Sequence changes in a minibinder against a MafI family immunity protein

The target is a MafI family immunity protein from Gottfriedia.

Target sequence: MNLNSQIKNIVEGMSELSKNDIQAINELLVHDEWGVALEHLCASLIEDNINISNEQFIEIRNIGEKMKMESSLWEELNYFIR

Starting binder sequence: MDEEFEKLAEEIESVDLSEEALRRVKEKRLEFRRKYGKEKAIELKILFFRKIYIYRQEKLAAA

Computed backbone of the complex, before any changes:
């Protein structure tokens, strides 16, 4: 499964994300802005205090590592795992 | 609200890529979000994270 599909699947599984956030992330994915899409996702989770599962955290971390993004992007999400 | 939005959008696009400048602009974006709601602030969020993403890619390329 490519990174585009992985990010899309994660976002679509997060019912607490606003529809506008989901739509914005999907538009970024259509334009191959995968890094920006992941940045947007992480920021939305933190800013809206959306809790995630340990499995969702691991998926986000794995995607960020595959794109060689800095770990600071997802590290704060550890405080949102429930 | 349109004038405040436009001024902040211009500031985001022109911001220096230093961590201090990006933090200051992030704080302004979050103030806008509190004042006008997250739906109105979503385009500013996209613009801001494009700047952060570019900054991080430039750091990776320099390493």
């Amino acid at each position: 499964m490519n990174l585009n599909s992985q990010i899309k699947n994660i976002v679509e599984g997060m019912s607490e994300l606003s529809k506008n956030d989901i739509q914005a992330i999907n538009e970024l994915l259509v334009h191959d802005e995968w890094g920006v899409a992941l940045e947007h996702l992480c920021a939305s989770l933190i800013e809206d205090n959306i809790n995630i599962s340990n499995e969702q955290f691991i998926e986000i971390r794995n995607i960020g590592e595959k794109m060689k993004m800095e770990s600071s992007l997802w590290e704060e999400l550890n405080y949102f795992i429930r | 609200m349109d004038e405040e939005f436009e001024k902040l959008a211009e500031e985001i696009e022109s911001v220096d890529l230093s961590e201090e400048a990006l933090r200051r602009v992030k704080e302004k974006r979050l103030e806008f979000r509190r004042k006008y709601g997250k739906e109105k602030a979503i385009e500013l969020k996209i613009l801001f994270f494009r700047k952060i993403y570019i900054y991080r890619q430039e750091k990776l390329a320099a390493a």

All structures and outcomes described here are computed from a structural model and, though plausible, have not been checked by experiment.

The first mutant combines R33F, in the binder's second helix, with K59R, in its third. R33 rests against target E47 and forms salt bridges with E47 and D48, while K59 has no consistent partner. The mutant underperforms the starting design in silico. It cannot be placed reliably on the target. A likely cause is that phenylalanine offers no charge to the two carboxylates, although K59R may contribute.

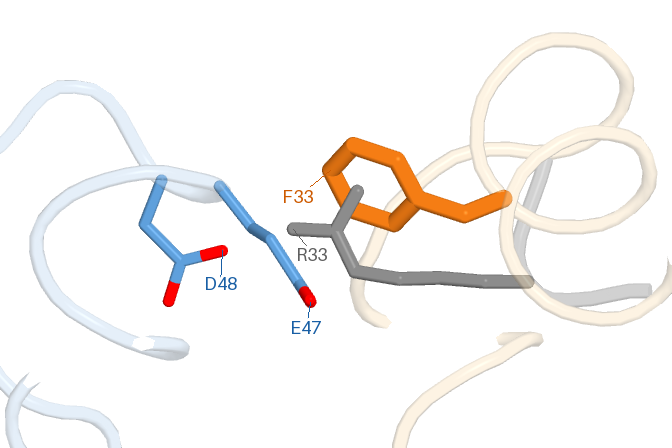
R33F beside target E47 and D48, with the old side chain in gray, the new one in orange and target residues in blue. Throughout, dashed lines are the polar contacts of just the one model drawn; the text counts only contacts that most of the models share.

R33W replaces the same arginine, the partner of target E47 and D48, with no accompanying change. In silico, this mutant underperforms the starting design by a wide margin. No dependable binding arrangement emerges, suggesting that a broad aromatic surface cannot substitute for charge pairing at this acidic patch.

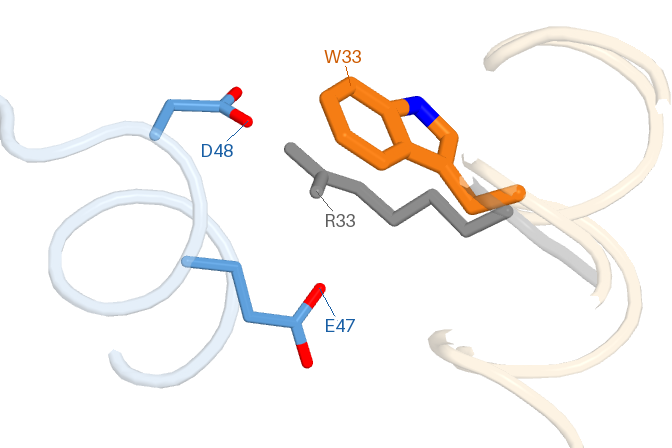
R33W, overlaid on the earlier design's pose, with target E47 and D48.

R29A trims another arginine in the binder's second helix, one that forms a salt bridge with target E47. The mutant outperforms the starting design in silico and becomes the current lead. A29 makes no lasting contact, but in the third helix binder R50 gains a salt bridge with target E33, and binder R56 now lies against target E39 and E70. R29 may have been redundant, since binder R33 and K45 also pair with E47, and its removal may let the third helix settle more favorably.

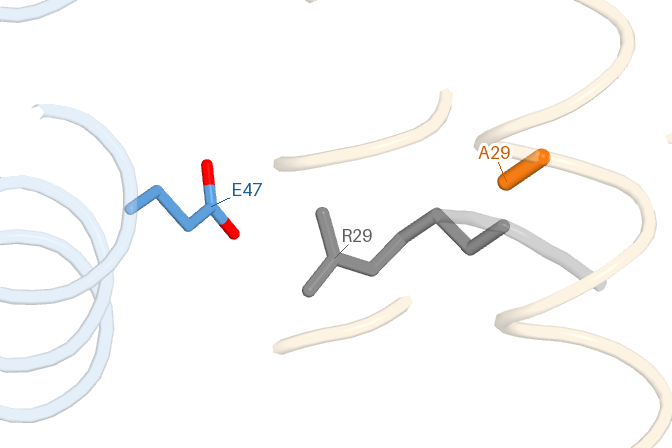
R29A next to target E47.

With R29A retained, K38D reverses a charge near the start of the binder's third helix, where the lysine forms a salt bridge with target D48. The result strongly underperforms the current lead in silico. Its position on the target is uncertain, probably because an attraction to D48 has become a repulsion.

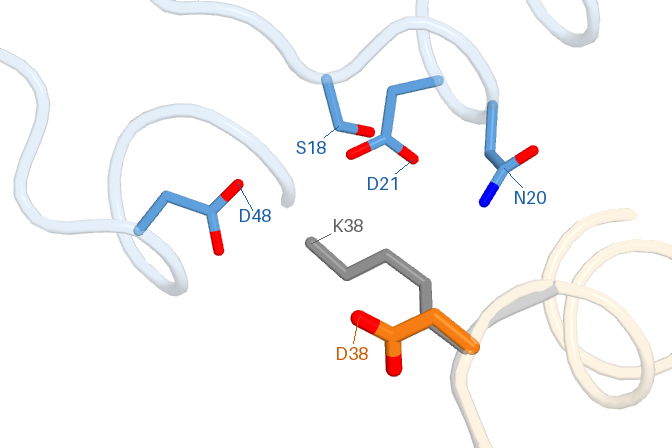
K38D, superposed on the earlier design's pose, with target S18, N20, D21 and D48.

E39D and Y53H are made together in the third helix. Binder E39 only grazes target N20, whereas binder Y53 lies across target G35, V36, E39 and M69. This pair underperforms the current lead severely in silico, and the model finds no convincing complex. The smaller, more polar histidine may cover this largely nonpolar patch poorly, but its effect cannot be separated from that of E39D.

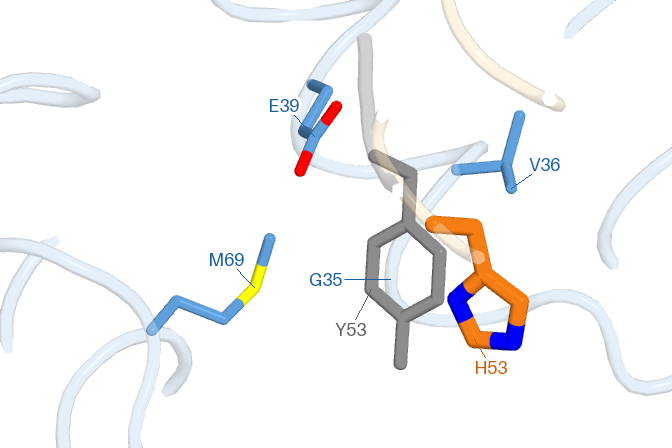
Y53H among target G35, V36, E39 and M69.

The next mutant carries R33K and K59A. In the current lead, binder R33 forms a salt bridge with target E47, and binder K59 forms one with target E70. The mutant greatly underperforms that lead in silico, with no well-defined binding mode. Lysine keeps the charge at position 33 but lacks the reach and hydrogen-bonding geometry of arginine, and alanine cannot pair with E70. Either loss could be responsible.

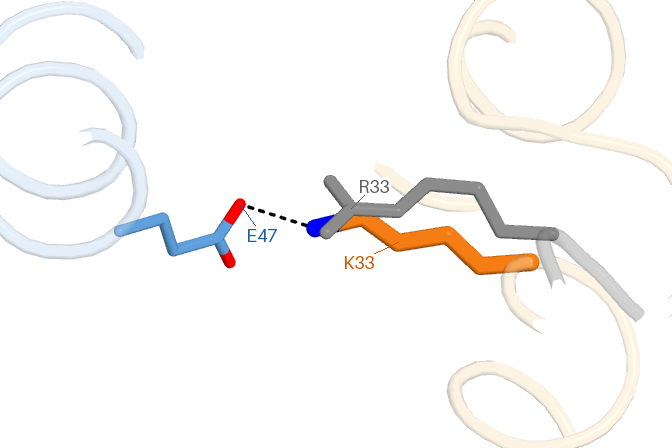
R33K beside target E47.

Y53R exchanges the binder tyrosine that covers target G35, V36, E39 and M69 for an arginine. Compared with the current lead, it underperforms heavily in silico and cannot be docked with confidence. Although arginine could in principle pair with target E39, the neighboring glycine, valine and methionine appear better matched by a flat, uncharged ring.

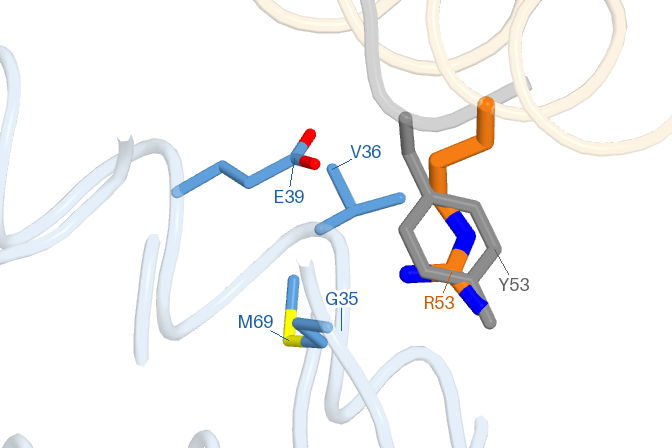
Y53R with target G35, V36, E39 and M69.

E39L alters the binder glutamate that makes only glancing contact with target N20. In silico, the mutant underperforms the current lead by a large amount, and its placement is unresolved. So marginal a contact does not explain the result. One possibility is that this position, near the start of a helix, benefits from an acidic, water-friendly side chain.

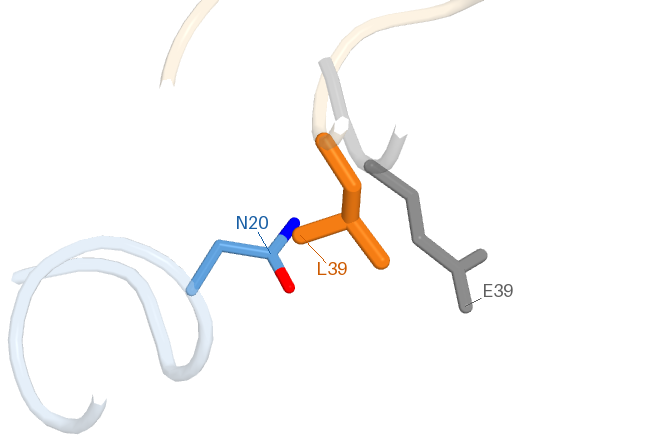
Binder E39L, overlaid on the earlier design's pose, near target N20.

E43L and K45L put two leucines into the third helix. Binder E43 has no regular target contact, but binder K45 forms salt bridges with target D21 and E47, leans on H40 and hydrogen bonds to S44. Together the changes substantially underperform the current lead in silico. No trustworthy complex is predicted. Leucine can make none of the lysine's polar interactions, which is the more obvious explanation, though E43L may add to the damage.

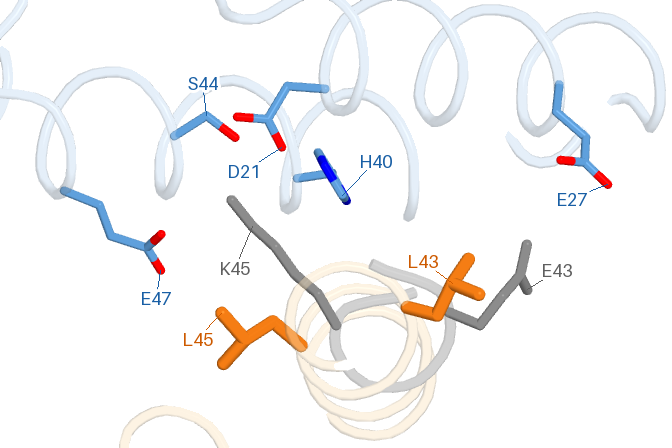
K45L and E43L, set onto the earlier design's pose, with target D21, E27, H40, S44 and E47.

F49L shrinks a residue in the middle of the binder's third helix, where phenylalanine sits against target E39 and A43. This mutant outperforms the current lead in silico and takes its place, so R29A and F49L both go forward. L49 keeps both contacts and adds target H40, while binder R56 and K59 lose their salt bridges with target E70. Leucine may fit against the target helix more easily than the rigid ring, enough to offset those losses.

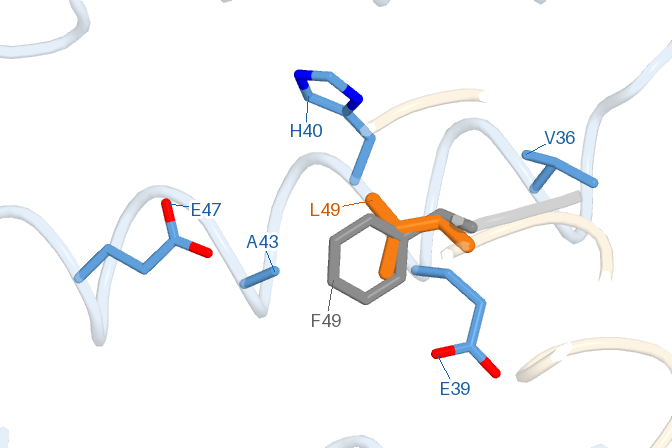
F49L among target V36, E39, H40, A43 and E47.

Y53R is now made alongside L49, in a design whose tyrosine still contacts target G35, V36, E39 and M69. It underperforms the current lead sharply in silico. Here the complex can be interpreted: R53 stays against G35, V36 and E39 but loses M69. Farther away, binder K38 no longer rests on target N20, binder I46 leaves target A24, and binder K45 loses its salt bridge with target D21, while binder E39 gains contact with target N20. The tyrosine therefore seems to help seat the whole helix as well as covering its own patch.

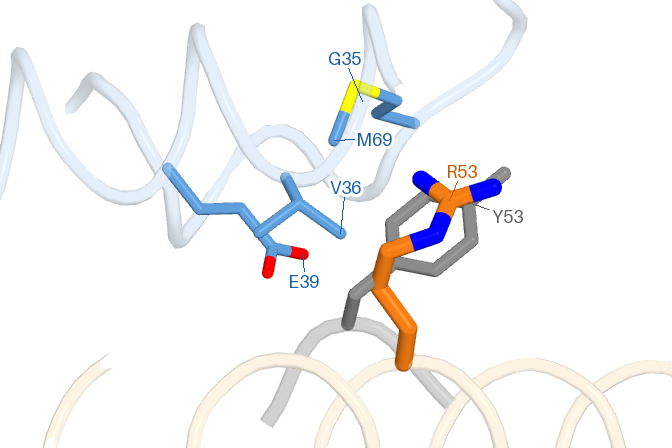
Y53R against target G35, V36, E39 and M69.

R33W is introduced into the same background, where binder R33 has salt bridges with target E47 and D48. The mutant underperforms the current lead in silico, again by a wide margin. It has no reliable placement, which suggests that the improvements at positions 29 and 49 have not made this arginine dispensable.

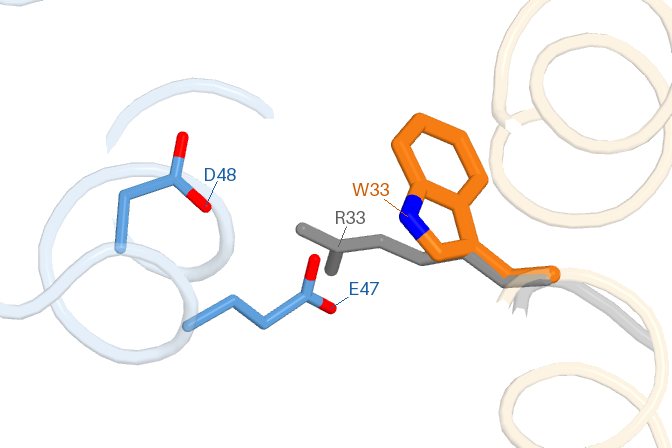
R33W, superposed on the earlier design's pose, beside target E47 and D48.

L49E and I52V lie about one turn apart in the third helix. Binder L49 contacts target E39, H40 and A43, and binder I52 just brushes target E39. In silico, the double mutant outperforms the current lead and replaces it, carrying R29A, E49 and V52 forward. E49 rests against target H40 but lies close to the like charges of target E39 and E47, and V52 remains in only faint contact with target E39. Binder L30 gains contact with target E47 and binder K59 recovers its salt bridge with target E70, while binder K45 loses the one with target D21. These contacts do not clearly explain the gain. A favorable interaction with H40 or a small shift of the helix might outweigh the repulsion, but neither change can be credited alone.

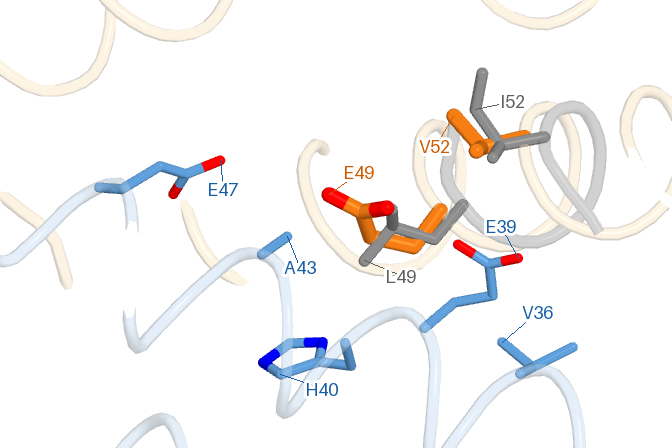
L49E and I52V with target V36, E39, H40, A43 and E47.

Y53R is next paired with K59R. Binder Y53 covers target G35, V36, E39 and M69, and binder K59 forms a salt bridge with target E70. The combination greatly underperforms the current lead in silico, leaving the binding mode undetermined. Because K59R preserves the charge and Y53R has already proved costly alone, loss of the tyrosine is the likelier cause.

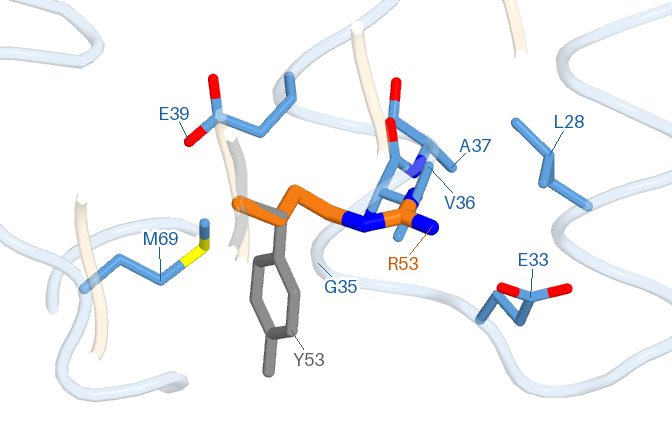
Y53R, overlaid on the earlier design's pose, with target residues including G35, V36, E39 and M69.

R33Q and L60M affect separate parts of the interface. Binder R33 pairs with target E47 and D48, while binder L60, late in the third helix, touches target E70. Relative to the current lead, this mutant underperforms severely in silico. The model cannot settle on a complex. Glutamine can form hydrogen bonds but not salt bridges, so the result fits a need for arginine at position 33, although L60M is not tested separately.

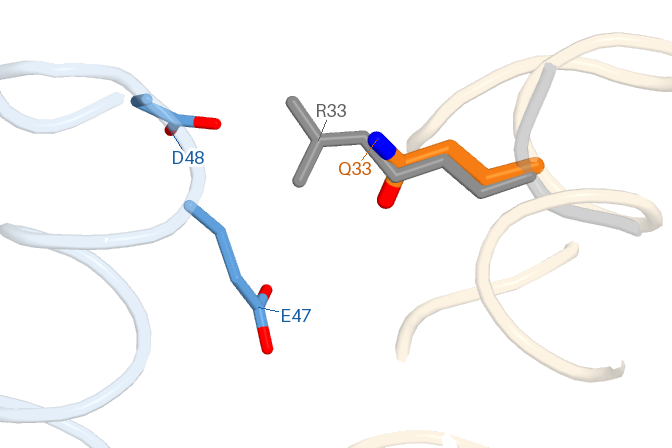
R33Q, set onto the earlier design's pose, near target E47 and D48.

Y53R is then made by itself in the design containing E49 and V52, replacing the ring that lies over target G35, V36, E39 and M69. It strongly underperforms the current lead in silico and yields no credible placement. The penalty thus arises without K59R, and with phenylalanine, leucine or glutamate at binder position 49, pointing to a consistent preference for tyrosine over arginine.

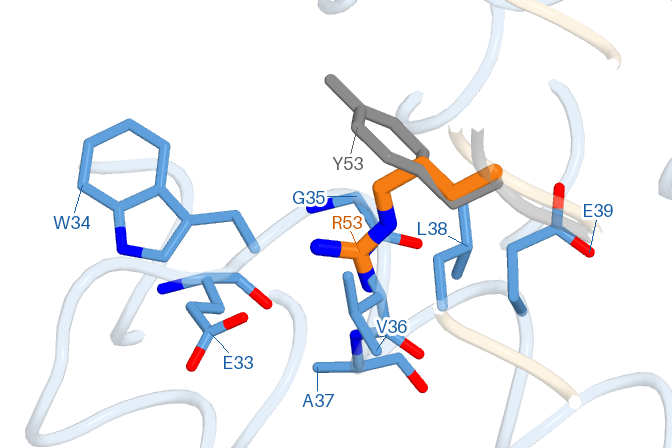
Y53R, superposed on the earlier design's pose, with target residues E33 through E39.

K38D is applied to the same design. Binder K38 now hydrogen bonds to target S18, lies along S18, N20 and D21, and forms salt bridges with D21 and D48. In silico, the mutant underperforms the current lead heavily, and its orientation on the target is unclear. Aspartate is probably too short to span this site and would be repelled by both acidic residues.

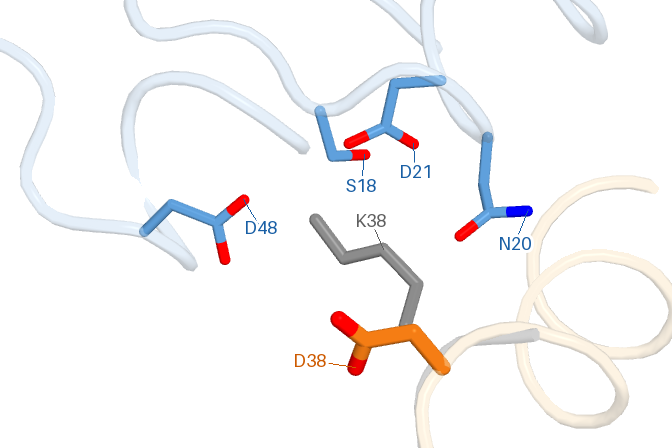
K38D, overlaid on the earlier design's pose, among target S18, N20, D21 and D48.

I46L and E49K are combined in the third helix. Binder I46 sits on target A24, and binder E49 touches target H40 close to target E39 and E47. The pair underperforms the current lead by a large margin in silico. No reliable contacts can be assigned. Charge alone would seem to favor lysine between two glutamates, so it may instead crowd binder K45 or suit H40 poorly, or leucine may fit A24 less well than isoleucine.

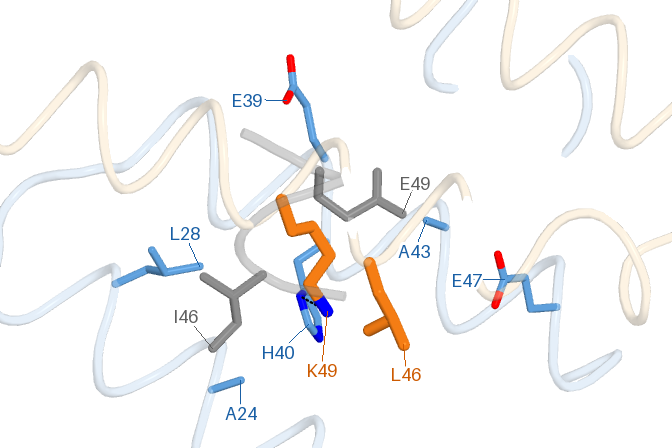
E49K and I46L with target A24, L28, E39, H40, A43 and E47.

I42H replaces an isoleucine in the binder's third helix that nestles against target N20, D21 and A24. This mutant underperforms the current lead in silico. H42 keeps only the contact with N20. Binder K38 no longer rests against target S18, and binder Y53 loses target E39, which binder E49 and V52 now press against. Binder R56 gains a salt bridge with target E70. The flat, polar histidine probably fills the space beside A24 less well than a branched aliphatic side chain, and the new contacts do not appear to compensate.

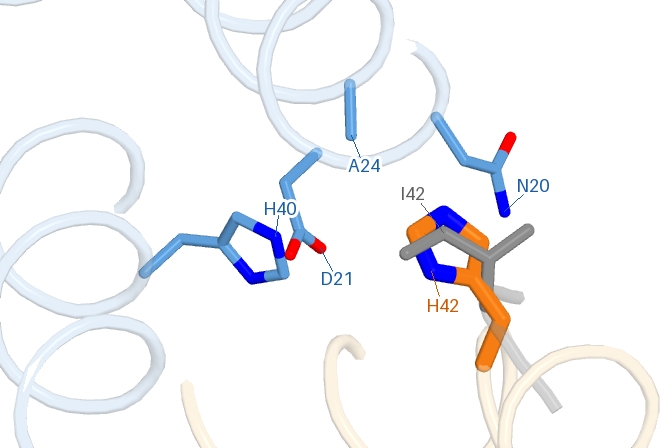
I42H beside target N20, D21, A24 and H40.

The best design overall carries R29A, F49E (reached through leucine) and I52V. It greatly outperforms the starting design in silico, and its interface is predicted with confidence.

Final binder sequence: MDEEFEKLAEEIESVDLSEEALRRVKEKALEFRRKYGKEKAIELKILFERKVYIYRQEKLAAA

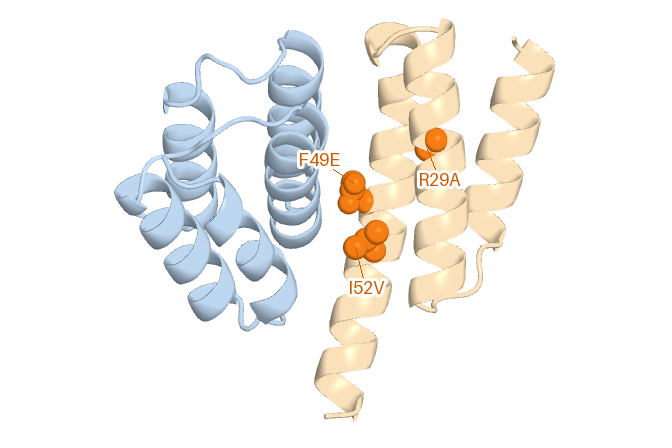
The whole final complex, with the target in pale blue, the binder in pale orange and side chains that differ from the start as orange spheres.

The predictions favor a binder that meets this target's acidic surface with long, positively charged side chains at specific positions. These are arginine at 33 for target E47 and D48, lysine at 38 for target D21 and D48, and probably lysine at 45 for target H40, S44 and E47. Binder K26, R50, R56 and K59 add modelled salt bridges with target E47, E33, E39 and E70, respectively, though their individual value is untested. For the less polar patches, the predictions favor tyrosine at 53 over target G35, V36 and M69, and isoleucine at 42, and perhaps at 46, against target A24.

More positive charge is not always preferred, since alanine does better than arginine at binder position 29. Position 49 favors leucine over phenylalanine, and glutamate does better still when accompanied by V52, despite its acidic neighbors. Glutamate is also best kept at binder position 39, although it scarcely meets the target. The changes the predictions most clearly argue against are an aromatic residue at 33, an acidic one at 38, leucine at 39, arginine at 53 and, less severely, histidine at 42.